# Minibinder variants against a Psychromonas DUF1499 domain-containing protein

Target sequence: MKTHRLLTALTAAFAIVALGACSDKLPADSGLSGSSFTACPASPNCVSSDSDAGDSEHFIAPLRFESSPEKAWSAVREEMQVLARTTIIAEKKNYLHFEVRSAFWGFVDDVKLQLRPNEGIIAVFSASRSGYYDFAVNRKRIENIRNKLLKRGVITCTGC

Starting binder: DKEEIKQLTKDYKELKAETPRPYGNIIHALNEKKKKAKEEGSDEVEAIEKEKKKQTKIFSPFFKILKIMKKMILKLKKENQ

All structures and binding outcomes here were computed rather than measured.

## Around the target's Phe107 and Thr3

Together, E4K, R21K and F62K were predicted to weaken binding severely. In the starting binder, Glu4 lay against the target's His4, and Phe62 against its Phe14, Val17 and Trp105. Binder Arg21 formed a salt bridge with target Asp109 and a hydrogen bond with Ser128. The variant could not be placed reliably on the target. Losing arginine's forked tip or putting a charge on a hydrophobic patch could each have been responsible.

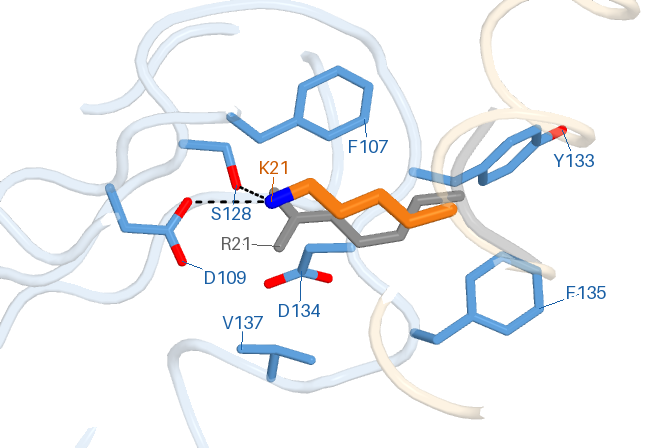
R21K near target Phe107, Asp109 and Ser128, with the old side chain gray, the new one orange and target residues blue. Here and below, any dashes link polar atoms that lie close in one sampled model; the discussion ignores those that don't recur across predictions.

In a word, the prediction for P22K was better, and this variant became the parent. Lys22, in binder helix 1, rested on the target's Trp105 and Phe107 just as proline had, while binder Asp11 and Glu14 gained contact with target Phe104. Lysine's long hydrocarbon stem may have suited the aromatic rings, and removing proline may also have relaxed the helix.

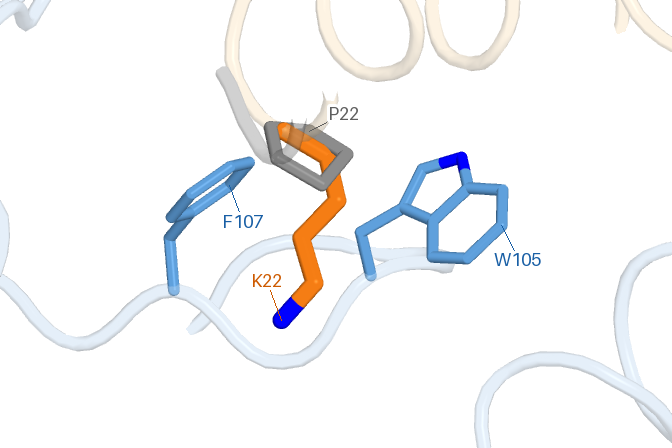
P22K beside target Trp105 and Phe107.

Next came L8E with L76K. Predicted affinity: maintained, so the parent stayed. Binder position 8 shifted from the target's Leu7 to its Thr3, while Lys76 only grazed the Thr3 that leucine had packed against. Tolerance of charge at both positions suggested that they lay at the rim of the interface.

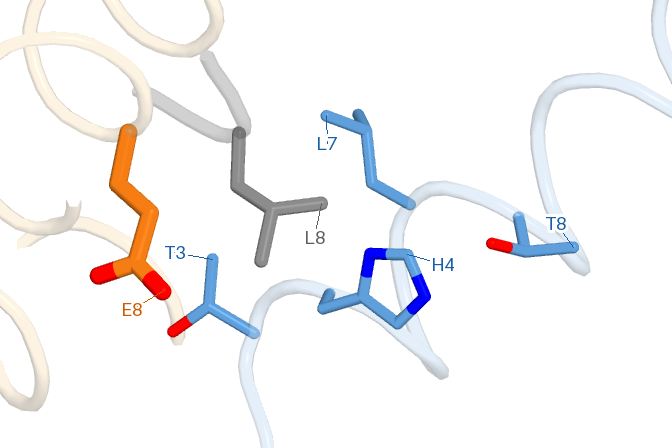
L8E near target Thr3, His4 and Leu7.

Benchmarked against the parent, R21W ranked far lower for predicted binding and was dropped. The tryptophan spread over the target's Phe107, Tyr133, Asp134, Phe135 and Val137 and kept a hydrogen bond to the Tyr133 backbone. However, the salt bridge to Asp109 and the hydrogen bond to Ser128 disappeared. Extra packing apparently could not replace those polar interactions.

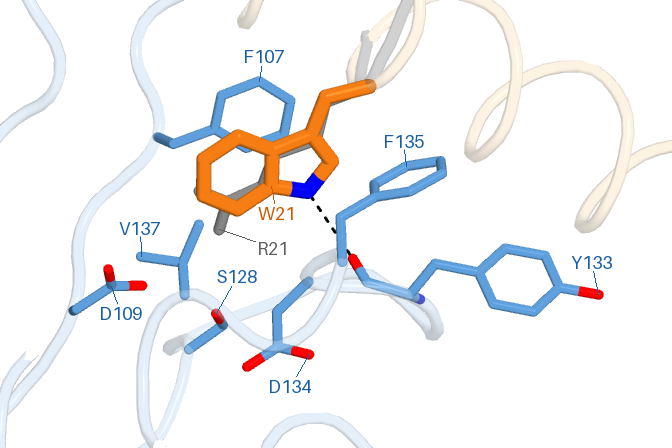
R21W among target Phe107, Asp109, Ser128 and Phe135.

The combination of L15F, E18A and R21S was predicted to weaken binding sharply, leaving no trustworthy model of the complex. In the parent, Leu15 had touched the target's Phe14 and Phe104. Binder Glu18 had hydrogen-bonded to target Ser102 and the backbone of Ala103, Phe104 and Trp105, which an alanine side chain cannot do. Serine was presumably unable to stand in for Arg21, although the swaps' separate effects were not resolved.

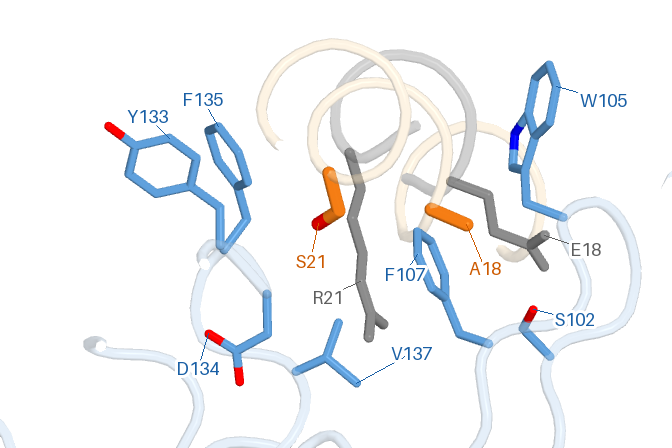
R21S and E18A near target Ser102, Trp105 and Phe107.

## Along the target's aromatic loops

The one-word forecast for E14D was neutral, and the parent was kept. Like glutamate, the binder's Asp14 formed a salt bridge with target Arg85 and touched Ala103 and Phe104. The shorter acid seemed to have enough reach.

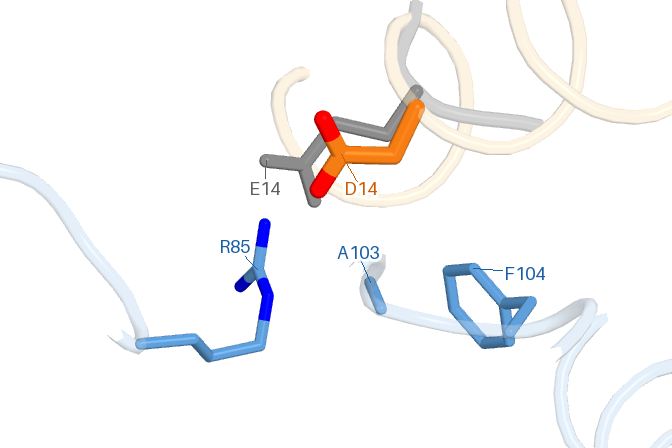
E14D beside target Arg85, Ala103 and Phe104.

K22S followed. Predicted affinity: worsened, so Lys22 stayed. Serine still touched the target's Trp105 and Phe107, so the local contacts did not explain the drop. A short polar side chain may have covered the rings less well, implying that escaping proline was not all that lysine offered.

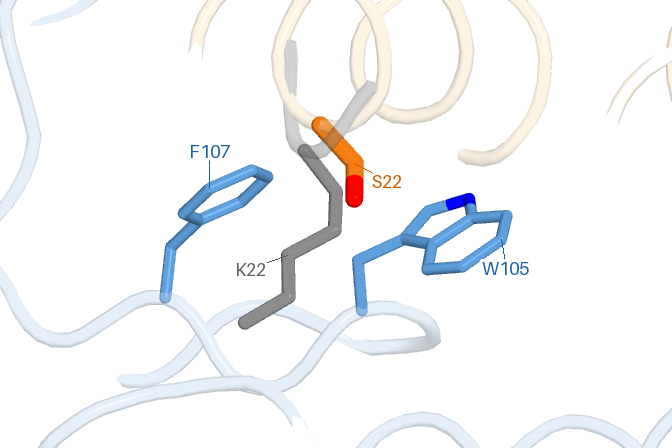
K22S beside target Trp105 and Phe107.

Set against the parent, the variant with D11G, H28V and M69T ranked lower for predicted binding and was discarded. Binder Gly11 scarcely reached target Phe104, and Val28 kept target Tyr133 but lost Tyr132. In binder helix 2, Thr69 made no stable contact where methionine had packed against target Leu7 and Leu10. Each swap shrank a side chain and thinned the packing, so none could be singled out.

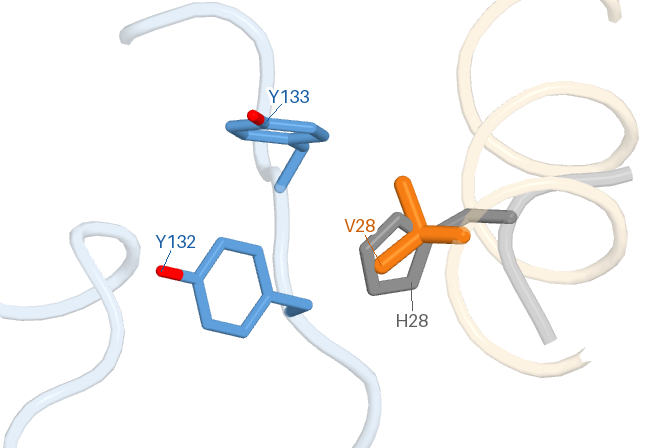
H28V beside target Tyr132 and Tyr133.

E14Q with G24S was predicted to improve binding, giving a new parent. Binder Gln14 gave up the salt bridge to target Arg85 but stayed against Ala103 and Phe104. Binder Ser24 packed against target Tyr133 and Phe135, where glycine had only brushed Tyr133. Filling that gap or steadying the helix may have helped, though neither swap was tested alone. The salt bridge appeared dispensable.

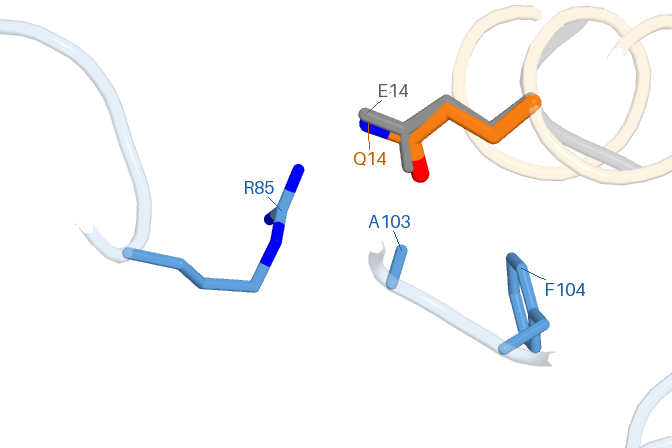
E14Q beside target Arg85, Ala103 and Phe104.

## The target's N-terminal helix and nearby loops

Taken together, P20V, S24A and F62L could be summed up as better in predicted binding, and all were carried forward. Binder Val20 packed against target Phe135, which proline had hardly reached, and Ala24 kept Phe135 while losing Tyr133. Binder Leu62 retained the target's Phe14, Val17 and Trp105 and added Ala18, while its neighbours Ile58 and Phe59 reached target Ala21. Small nonpolar groups plausibly suited the Phe135 ring, but this variant could not apportion the credit.

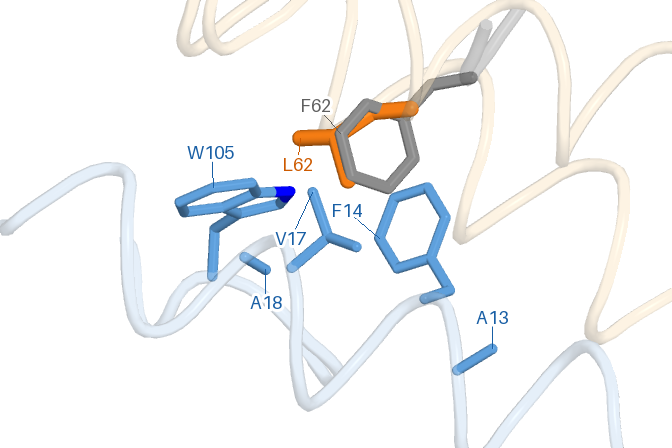
F62L among target Phe14, Val17, Ala18 and Trp105.

Then came I68L with L76N. Predicted affinity: maintained, and neither swap was adopted. Binder Leu68 drew back from target Leu10. Binder Asn76 lost leucine's contact with target His4 but hydrogen-bonded to Thr3. A hydrogen bond at an exposed edge competes with water, which may explain the lack of gain.

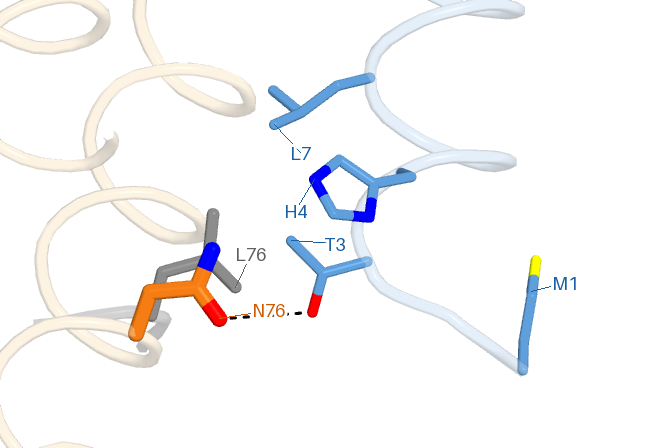
L76N near target Thr3 and His4.

Compared with the parent, the K22R, I65V and L76N variant ranked about equally for predicted binding and was set aside. The parent's Lys22 had by then formed a hydrogen bond to target Ser23. Arginine lost it but kept Trp105 and Phe107 and added Ala21, consistent with a preference for a long side chain. Binder Val65 held target Leu10 and Phe14 but lost Ala13, and Asn76 touched Thr3 without a hydrogen bond.

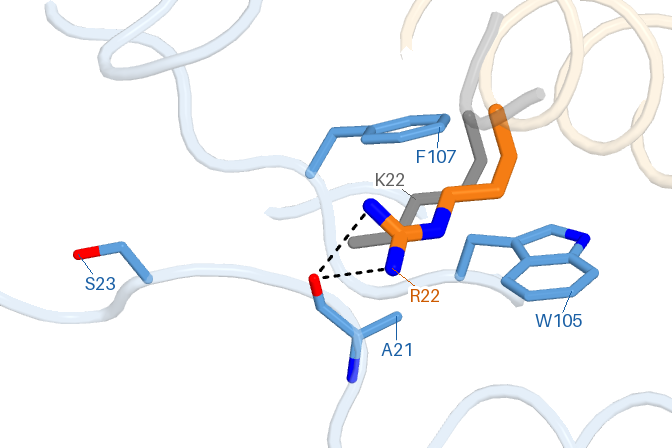
K22R among target Ala21, Ser23, Trp105 and Phe107.

The reversal L62F was predicted to leave binding essentially unchanged, so leucine stayed. Phenylalanine kept the target's Phe14 and Val17 but lost Ala18 and Trp105, and binder Ile58 and Phe59 left target Ala21. This suggested that the earlier three-swap gain owed more to P20V, S24A or both than to F62L.

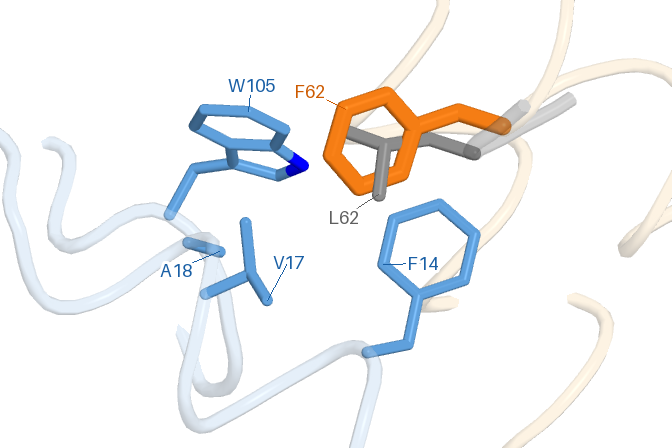
L62F among target Phe14, Val17, Ala18 and Trp105.

For L76A, the predicted effect in a word was neutral, and the parent was retained. The binder's leucine had packed against target Thr3 and His4, whereas alanine made only glancing contact with Thr3. This end of helix 2 seemed to contribute little.

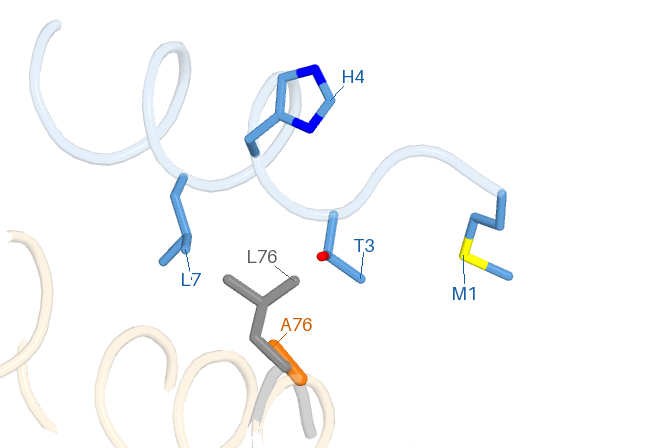
L76A near target Thr3 and His4.

Q14E, V20I and I65T were tried together. Predicted affinity: maintained, with no change of parent. Binder Glu14 touched target Phe104, as glutamine had, without regaining the Arg85 salt bridge. Binder Ile20 only skimmed target Phe135, and Thr65 lost target Ala13 and loosened from Leu10 and Phe14. The contacts did not explain why this thinner packing cost so little.

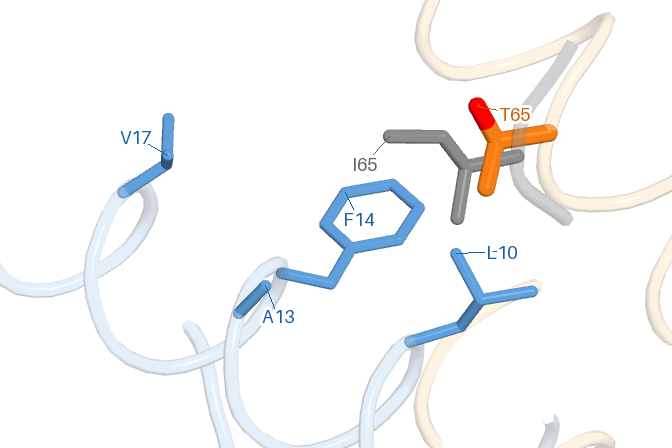
I65T near target Leu10, Ala13 and Phe14.

Benchmarked against the parent, L62M ranked about level for predicted binding and was not kept. The binder's methionine stayed against target Phe14 and Trp105 but lost Val17 and Ala18. Since leucine, phenylalanine and methionine fared alike, hydrophobic character appeared to matter more here than exact shape.

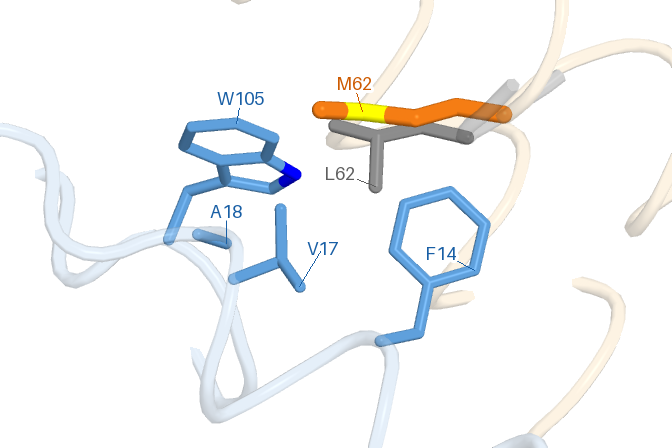
L62M among target Phe14, Val17, Ala18 and Trp105.

## What the target wants from a binder

The best design overall carried E14Q, P20V, P22K, G24A and F62L. It had a confidently modelled interface and ranked far above the starting binder for predicted binding.

Final binder: DKEEIKQLTKDYKQLKAETVRKYANIIHALNEKKKKAKEEGSDEVEAIEKEKKKQTKIFSPLFKILKIMKKMILKLKKENQ

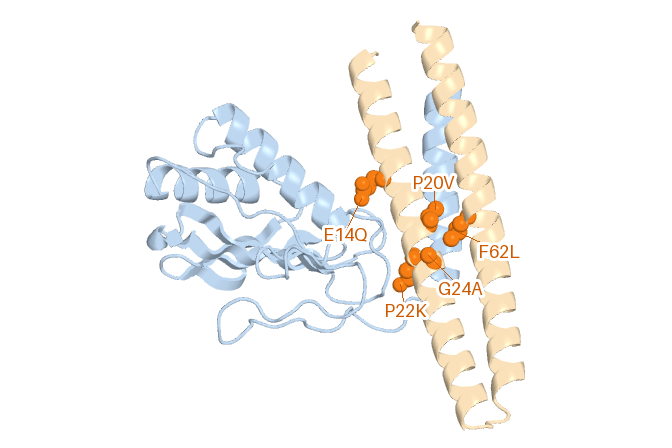
The final complex, with the target pale blue, the binder pale orange and side chains that differ from the start as orange spheres.

The predictions favored polar anchors in binder helix 1, surrounded by nonpolar packing. The clearest was Arg21, paired with the target's Asp109 and Ser128: every variant replacing it fared far worse. Binder Glu18, hydrogen-bonded to the target loop from Ser102 to Trp105, also looked worth keeping, though it was never swapped alone. At binder position 22, the models preferred lysine, and tolerated arginine, against target Trp105 and Phe107. They favored the pairing of valine at 20 and alanine at 24 against target Phe135.

In binder helix 2, the predictions supported a sizeable hydrophobic residue at 62, facing target Phe14, with Met69 retained against target Leu7 and Leu10. Binder positions 8, 14, 65, 68 and 76 accepted the alternatives tried. The changes to avoid, as modelled, were replacing Arg21, putting proline or serine at 22, and shrinking positions 11, 28 and 69 together. Lysine at 62 was also suspect, although it appeared only alongside other swaps.